Engineer: The target is an actinomycete envelope stress response protein of the Asp23/Gls24 family, possibly just one domain, with this sequence: MSSHAGSADTDADLIAARVLAVPGVAGLHGGEFGEVATYLPGRRVLGVRLTDPGCAVHIVVAYPNNVVDVADAVHRAVAPLIAGPVTVTVEDVADSTAAAPADTLEGTSR

The starting antibody Fv is: VH: QVQLQQSGPELVKPGASVKISCKASGYTFSKYEISWVKQRPGEGPEWIGRIKLFNGKVSSTGKFKDKATLTADKSSNTAYIHLSSLTSEDSAVYFCARRKKLFRLKYWGQGTTLTVSS VL: DIQMTQSPASLSASVGEAVTITCRLSENDEELVAWYQQKQGKSPQLLVYRASNLEEGVPSRFSGSGSGTQFSLKINSLQPEDFGTYYCQHLLGENHTFGGGTKLEIK

The predicted pose of the binder on its target:
């Protein structure tokens, strides 16, 4: 077992980590029906849907950041990694005191 | 299966120009990008730039901005690199390449040898 | 700019030996390192991506490791087909930067 096995095991994990590192991103969001995700054995990467060759990324922006500016920054962070088109959708704006729901979501909309 | 077929070897004089082609097959050309790589004898590969087929945008390193022009013809699934004002420093093998998914260059053309005679 | 230093520049080894090739970056950059093998007169072939992930179809005697500024490619039990030149590569923005190479020759 590699000592690095848990930090960025898949392409979707790498993209998610890159998105969450962008200033102003409060979290990833699975879309209205949870349809934006990459499904893996025993888990999913919420808010990242890989298409061949592109990718869709859905985010929550932290108040009071400008949603257009944050979305553009996310696009700039992801586009170099992806061979095809990258789309970024802002699903919500969260209060700076609100917790990002990305890792605890289960059974969200279908 | 993904294949990149390049045009044949070129022997040219200093000061001339040349256009190298890269014909793609086995995938949807218009959805991807094509990168170009230069490799002089005994040296490592040197990335020149890429053209994104889905929006036509070109990016290249500053070293090659005035040397290389990247174009494509989506109707023939062919990418091109045009090299101008050739000198002996331009003698190299030129590869086209395509990424698999993330950054890594998985699919490579067979290379085109360019010789600029002195 | 991130400088890449690949070592050794050349290496002689026998079939059945193990070798390690090192690539050092001048600064830490998210482990977006790949390794390629190139045979004389052929195009580079991808072996490892994201530092430690084996590309499909690559024999398990190849392994990549590293983080931060130092990355390694290890080849266990060398086979005759493993001799050639090896390159590390990283992605900076949209630019792919390659190391200077390590030529692996039969002893």
């Amino acid at each position: 077992m590699s000592s690095h096995a848990g930090s960025a095991d898949t392409d979707a994990d790498l993209i998610a980590a890159r998105v969450l590192a962008v200033p102003g991103v409060a979290g990833l969001h699975g879309g209205e029906f949870g349809e934006v995700a990459t499904y893996l054995p025993g888990r999913r990467v919420l808010g990242v849907r890989l298409t061949d060759p592109g990718c869709a990324v859905h985010i929550v922006v932290a108040y009071p950041n400008n949603v257009v500016d944050v979305a553009d920054a996310v696009h700039r962070a992801v586009a170099p990694l992806i061979a095809g088109p990258v789309t970024v959708t802002v699903e919500d704006v969260a209060d700076s005191t609100a917790a990002a729901p990305a890792d605890t979501l289960e059974g969200t909309s279908r | 299966q993904v294949q990149l077929q390049q045009s044949g070897p070129e022997l040219v004089k200093p000061g001339a120009s040349v256009k190298i082609s890269c014909k793609a097959s086995g995938y949807t050309f218009s959805k991807y990008e094509i990168s170009w790589v230069k490799q002089r004898p005994g040296e490592g590969p040197e990335w020149i730039g890429r053209i994104k087929l889905f929006n036509g945008k070109v990016s290249s390193t500053g070293k090659f901005k005035d040397k290389a022009t990247l174009t494509a013809d989506k109707s023939s699934n062919t990418a091109y690199i045009h090299l101008s004002s050739l000198t002996s420093e331009d003698s190299a093998v030129y590869f086209c390449a395509r990424r698999k998914k993330l950054f890594r260059l998985k699919y490579w053309g067979q290379g085109t040898t360019l010789t600029v005679s002195s | 700019d991130i400088q890449m230093t690949q070592s050794p520049a050349s290496l002689s080894a026998s079939v059945g030996e193990a070798v390690t090739i090192t690539c050092r970056l001048s600064e830490n950059d998210e482990e977006l390192v790949a390794w390629y093998q190139q045979k004389q007169g052929k195009s580079p072939q991808l072996l490892v991506y994201r530092a430690s992930n084996l590309e499909e179809g690559v024999p398990s005697r190849f392994s990549g490791s590293g983080s931060g500024t130092q990355f390694s490619l290890k080849i266990n039990s060398l086979q005759p087909e493993d001799f050639g030149t090896y390159y590390c590569q990283h992605l900076l923005g949209e630019n792919h930067t390659f190391g200077g190479g390590t030529k692996l020759e039969i002893k």

Where does it sit?

Analyst: On a patch combining helical D11, L14, R18 and A79 to L81 with loop residues D9, T10, D52, P53 and I82 to P85. Target residues have no prefix, H: and L: mark the heavy and light chains, and numbering is sequential along each chain. All structures and binding outcomes here are computed predictions, not measurements.

Engineer: What does H:F54W do in CDR-H2?

Analyst: Predicted binding stays about the same. Phenylalanine rests against G84 and P85, and tryptophan extends that contact to A83. Either ring seems to suit this flat stretch, and the parent sequence stands.

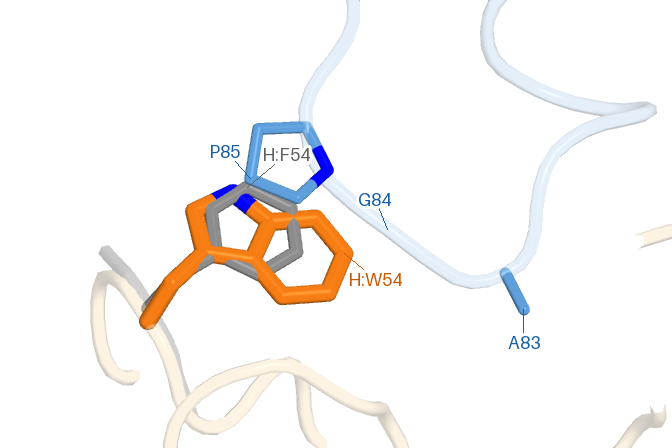
H:F54W beside A83, G84 and P85, with the old side chain gray, the new one orange and target residues blue. These views use one predicted model apiece and draw its polar contacts as dashes; the text follows the consensus of the predictions, so the two can differ.

Engineer: And H:Y32M, H:F54S and L:E30G together?

Analyst: They are predicted to impair binding greatly. They remove the H:Y32 hydrogen bond to D52, the ring over P85 and the L:E30 salt bridge to R18. The variant has no reliable placement, so its contacts are unknown.

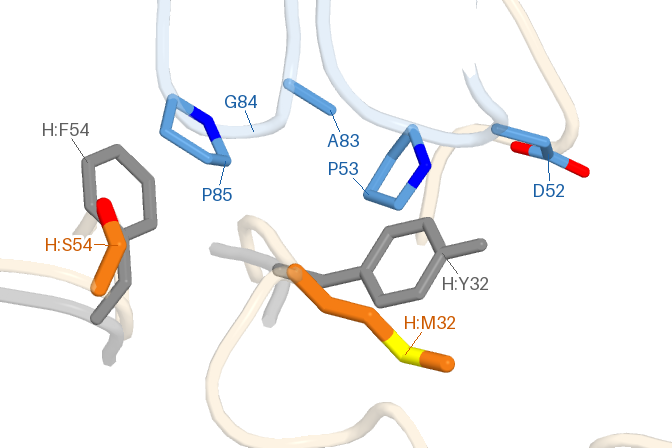
H:F54S and H:Y32M with D52, P53 and A83 to P85.

Engineer: How about H:Y32F, H:F54L and H:L102I?

Analyst: This step is predicted to impair binding, again leaving the pose uncertain. H:Y32 loses the hydroxyl available to D52, H:F54 loses its ring, and H:L102, lying against D11, L81 and I82, changes its branching. Any of these could matter.

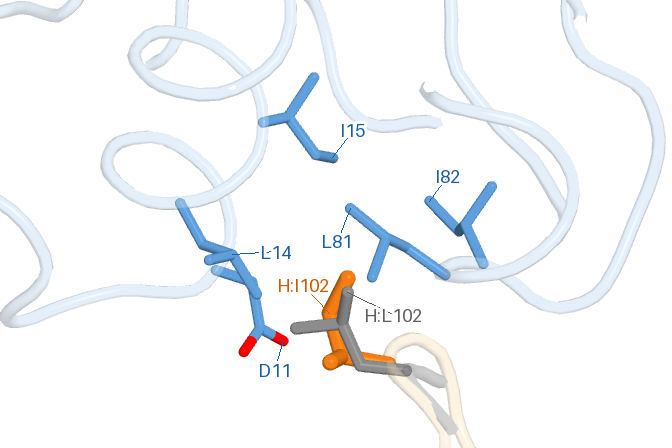
H:L102I among D11, L14, I15, L81 and I82.

Engineer: What comes of L:E30T, L:V33T and L:N53R?

Analyst: The combination is predicted to improve binding and becomes the parent sequence. Where L:N53 only grazes D9, the longer arginine lies along it and hydrogen-bonds to its backbone. Neither threonine holds a steady target contact, but L:D29 takes over the R18 salt bridge from L:E30. No single edit can be credited.

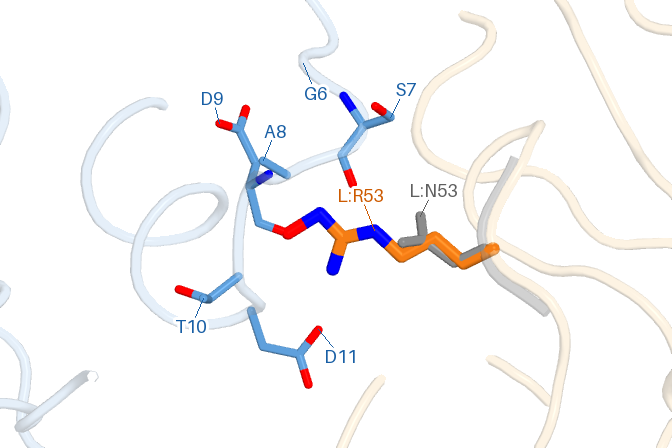
L:N53R near the target's G6 to D11.

Engineer: What about H:E33Y in CDR-H1?

Analyst: It is predicted to impair binding and is dropped. Glutamate merely brushes A83, whereas tyrosine sits against it and hydrogen-bonds to the A79 backbone. The added contacts don't explain the loss.

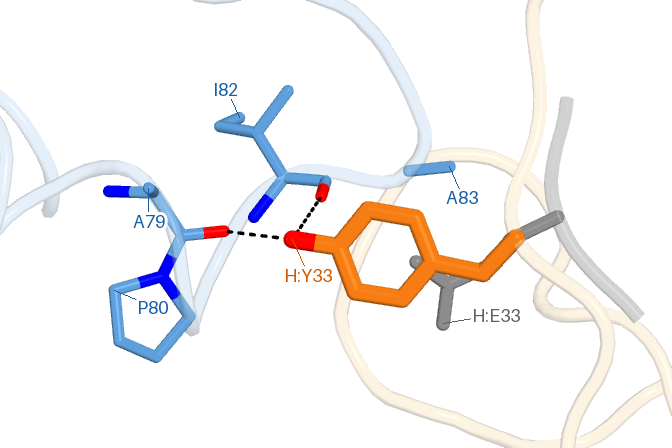
H:E33Y with A79, P80, I82 and A83.

Engineer: Take H:F54M, H:L102T and L:L32Y.

Analyst: Together they are predicted to impair binding severely, and no dependable pose emerges. The ring over P85 goes, H:L102 becomes small and polar, and a bulkier residue replaces the leucine against R18 and L81. Poorer nonpolar fit is a plausible cause.

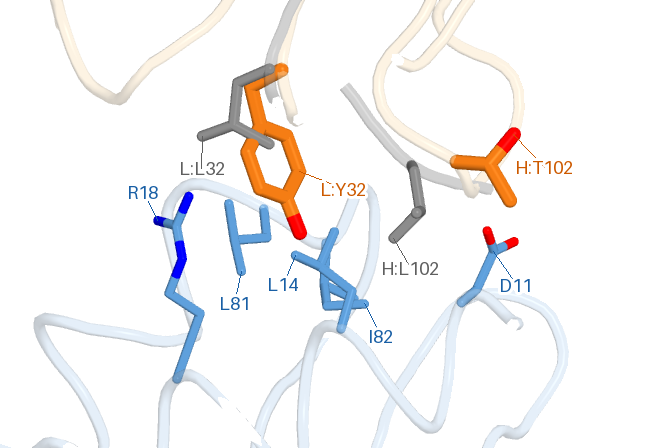
L:L32Y and H:L102T, overlaid on the parent sequence's pose, with D11, L14, R18, L81 and I82.

Engineer: How do H:L102F, L:E31H and L:R50Y fare?

Analyst: They are predicted to impair binding sharply, with the placement unresolved. In the parent sequence, L:E31 pairs with R18, L:R50 hydrogen-bonds to the D9 and T10 backbone, and H:L102 meets D11. Lost charges or crowding by the new rings could be responsible.

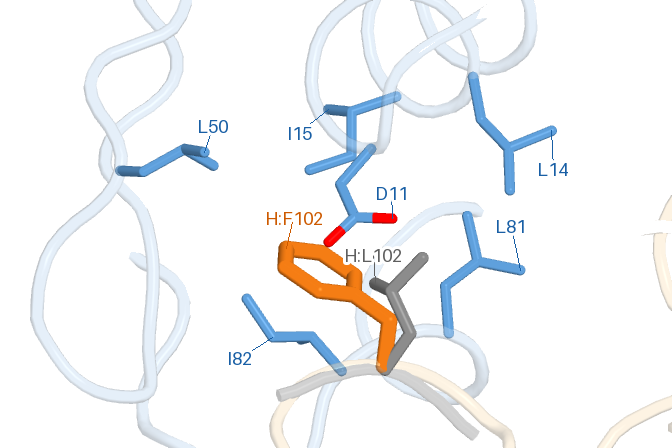
H:L102F amid D11, L14, I15, L50, L81 and I82.

Engineer: And H:F103M, L:E31L and L:L91F?

Analyst: That set is predicted to impair binding, without a trustworthy pose. Leucine cannot keep the L:E31 salt bridge to R18, though it removes a like charge near D9. The other edits alter H:F103, whose backbone bonds to L81, and enlarge L:L91 at the edge of P80.

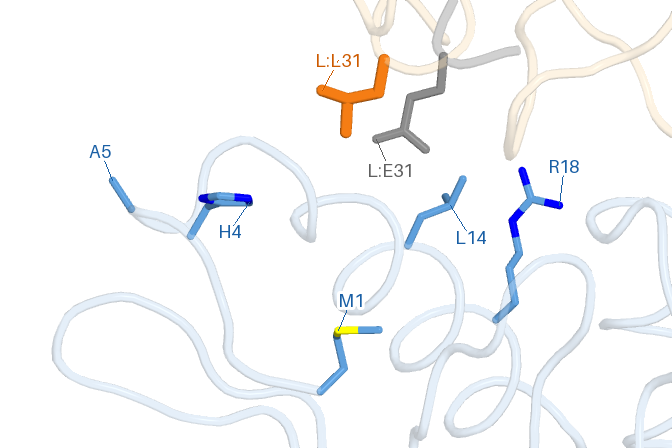
L:E31L with M1, H4, A5, L14 and R18.

Engineer: What happens with H:K31R, H:K101P and H:L102K?

Analyst: The step is predicted to impair binding heavily, and the complex is poorly defined. H:K31 normally touches P53, and H:K101 bonds backbone to backbone with A83. Proline lacks an amide hydrogen and may distort CDR-H3, while lysine at H:102 brings charge near nonpolar residues.

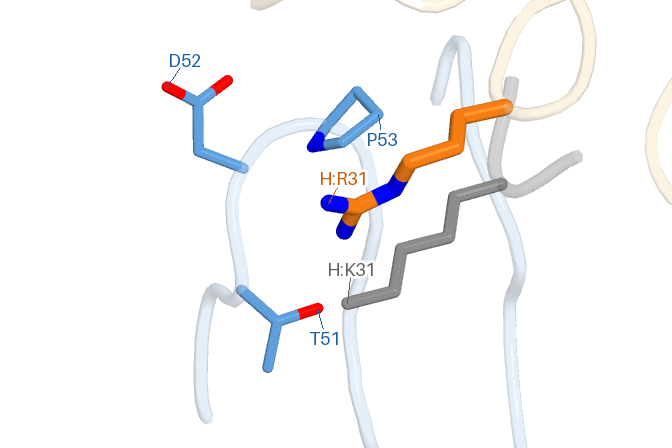
H:K31R beside T51, D52 and P53.

Engineer: What does L:R53G do alone?

Analyst: Predicted binding is essentially unchanged, so arginine stays. Glycine gives up the D9 contacts, while H:R104 gains a salt bridge to D11 and L:R50 settles against T10. Neighbours may compensate, and this arginine looks dispensable.

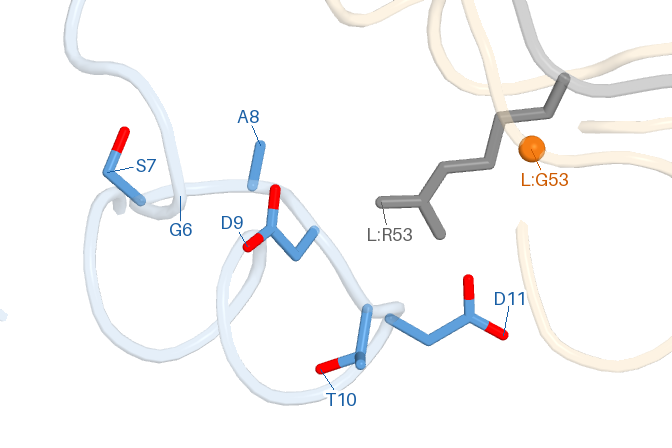
L:R53G alongside G6 to D11.

Engineer: And H:K52P in CDR-H2?

Analyst: It is predicted to improve binding greatly and enters the parent sequence. Lysine only skims A79, and proline makes no lasting target contact. Elsewhere, H:Y32 loses its D52 hydrogen bond but meets A83, H:E33 bonds to the G84 backbone, and H:R99 regains a bond to the I82 backbone. I infer an indirect effect, perhaps a stiffer loop that seats its neighbours better.

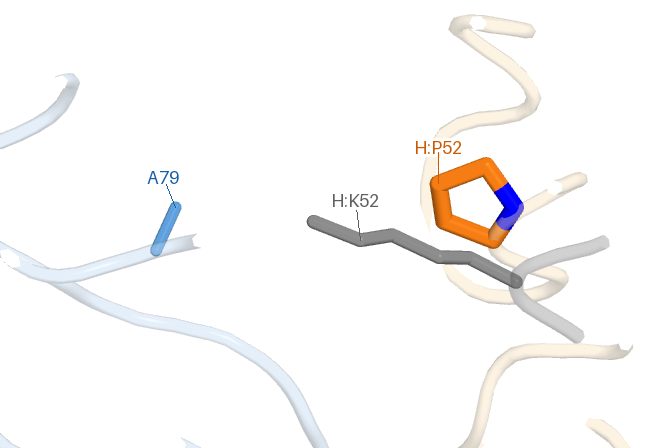
H:K52P near A79.

Engineer: What about H:R99L in CDR-H3?

Analyst: The prediction shows little change in binding, and the edit is not kept. Leucine retains the A83 contact but loses arginine's hydrogen bonds to the P80 and I82 backbone. L:R50 also loses its D11 salt bridge, while H:L102 reaches L14. Nonpolar contact may offset the polar losses.

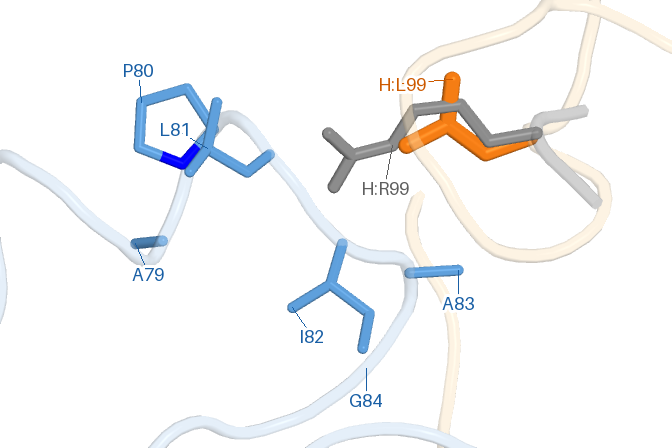
H:R99L along A79 to G84.

Engineer: How do L:R50T and L:L91T fare?

Analyst: The pair is predicted to impair binding strongly. L:R50 bridges to D9 and D11, bonds to the D9 and T10 backbone, and covers L14, which threonine hardly reaches. L:T91 likewise loses most of leucine's contact with P80. Both side chains seem too short, and new contacts elsewhere don't make up for it.

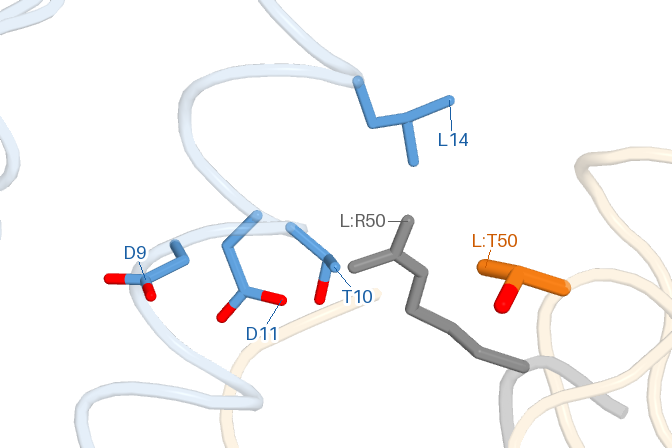
L:R50T with D9, T10, D11 and L14.

Engineer: Consider H:R104E and L:E94D.

Analyst: These edits are predicted to improve binding, and both join the parent sequence. Neither residue at H:104 holds the target steadily, and both acids at L:94 just brush P80. However, H:L102 gains contact with L81 and a backbone bond to A83. CDR-H3 may sit better, though which edit does it is unclear.

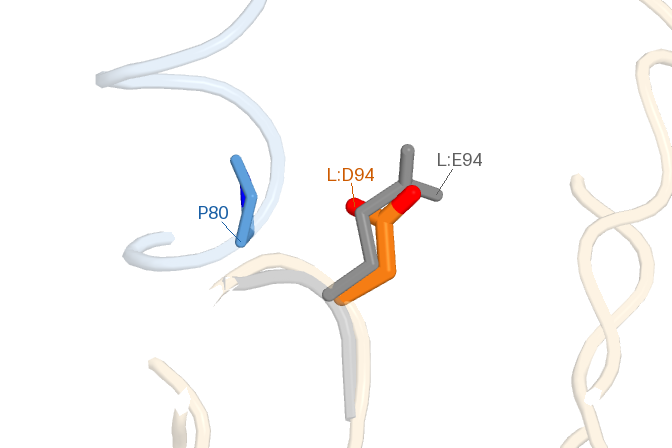
L:E94D next to P80.

Engineer: What does H:F103L do?

Analyst: It is predicted to impair binding, so phenylalanine remains. The backbone hydrogen bond to L81 fades to a slight touch, H:L102 loses its A83 bond, and L:L32 leaves L14. The ring probably braces the loop, showing how a side chain can matter to a backbone contact.

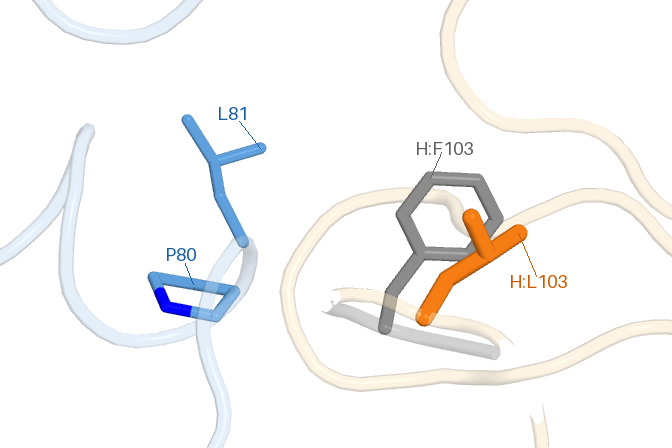
H:F103L beside P80 and L81.

Engineer: And H:L102M with L:D29E?

Analyst: Binding is predicted to hold roughly level, and neither is adopted. Methionine preserves leucine's contacts and adds I15, while L:E29 loses the R18 salt bridge and L:L32 also parts from R18. Gain and loss may cancel.

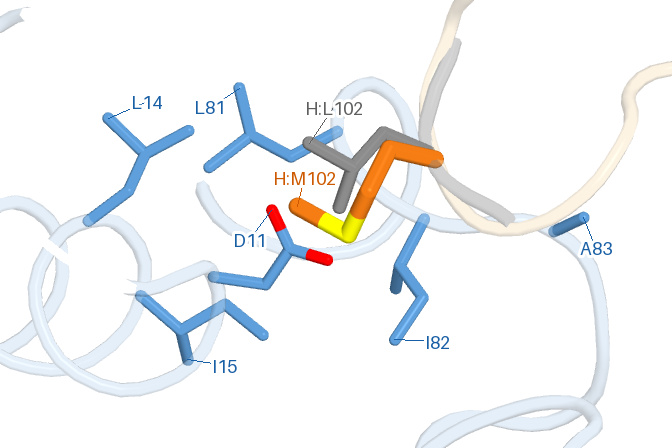
H:L102M among D11, L14, I15 and L81 to A83.

Engineer: What comes of H:K101I, L:L32F and L:R50D?

Analyst: They are predicted to impair binding markedly, and the pose moves. H:I101 keeps the A83 backbone bond, but L:F32 loses L14, and L:D50 loses the bonds to T10 and D11. The H:E33 bond to G84 and the H:L102 bond to A83 also disappear. Repulsion between the new aspartate and the acidic patch is a likely contributor.

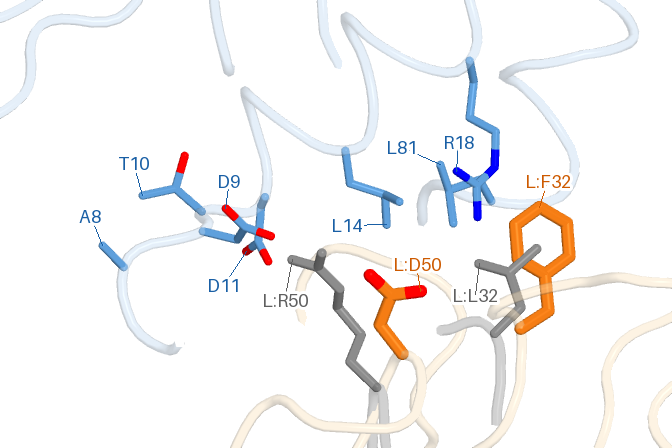
L:R50D and L:L32F with A8 to D11, L14, R18 and L81.

Engineer: What about L:R53Y?

Analyst: Predicted binding hardly moves, and the parent sequence stands. Tyrosine keeps the D9 backbone bond but gives up arginine's salt bridge to D11. As with glycine, the position appears tolerant.

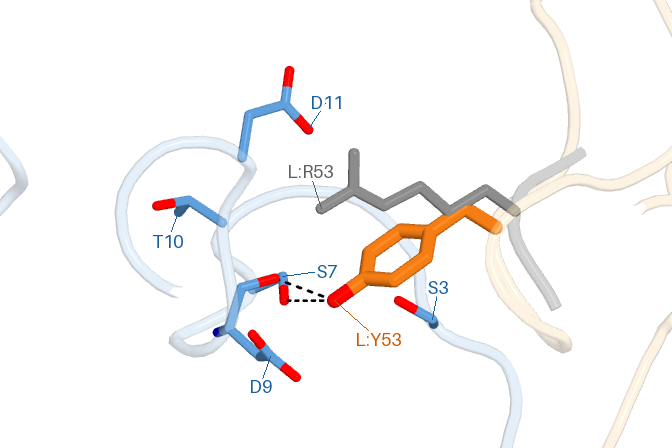
L:R53Y near S3, S7, D9, T10 and D11.

Engineer: Which design is best overall?

Analyst: The one carrying L:E30T, L:V33T, L:N53R, H:K52P, H:R104E and L:E94D. It is predicted to bind far better than the start, with a confidently modelled interface. Its sequence is: VH: QVQLQQSGPELVKPGASVKISCKASGYTFSKYEISWVKQRPGEGPEWIGRIPLFNGKVSSTGKFKDKATLTADKSSNTAYIHLSSLTSEDSAVYFCARRKKLFELKYWGQGTTLTVSS VL: DIQMTQSPASLSASVGEAVTITCRLSENDTELTAWYQQKQGKSPQLLVYRASRLEEGVPSRFSGSGSGTQFSLKINSLQPEDFGTYYCQHLLGDNHTFGGGTKLEIK

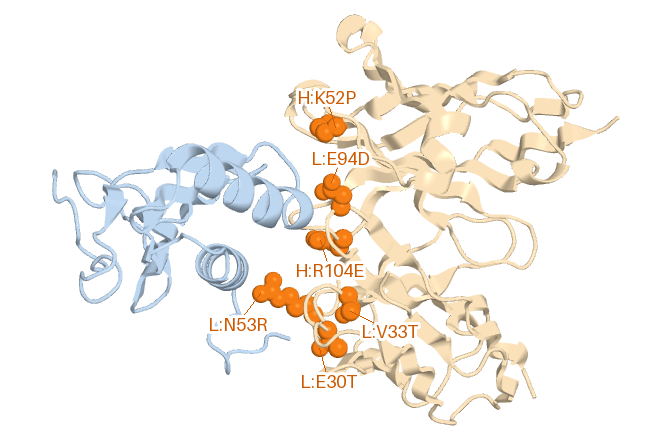
The whole final complex, with the target pale blue, the binder pale orange and side chains that differ from the start as orange spheres.

Engineer: So what does this target want from a binder?

Analyst: The predictions favor backbone pairing between H:101 to H:103 and the L81 to A83 stretch, supported by phenylalanine at H:103 and leucine or methionine at H:102. They favor proline at H:52 and glutamate at H:33, which reaches the G84 backbone. Rings at H:32 and H:54 cover P53 and P85, and leucines at L:32 and L:91 cover L14, L81 and P80.

For charge, they favor arginine at L:50 facing D11 and an acidic CDR-L1 residue facing R18. Every replacement of L:R50 is predicted to impair binding greatly, though each comes with other edits. L:53 and H:99 are more forgiving.

They disfavor tyrosine at H:33 and leucine at H:103 and, on the weaker evidence of combined edits, a polar residue at H:102, proline at H:101 or an acid at L:50.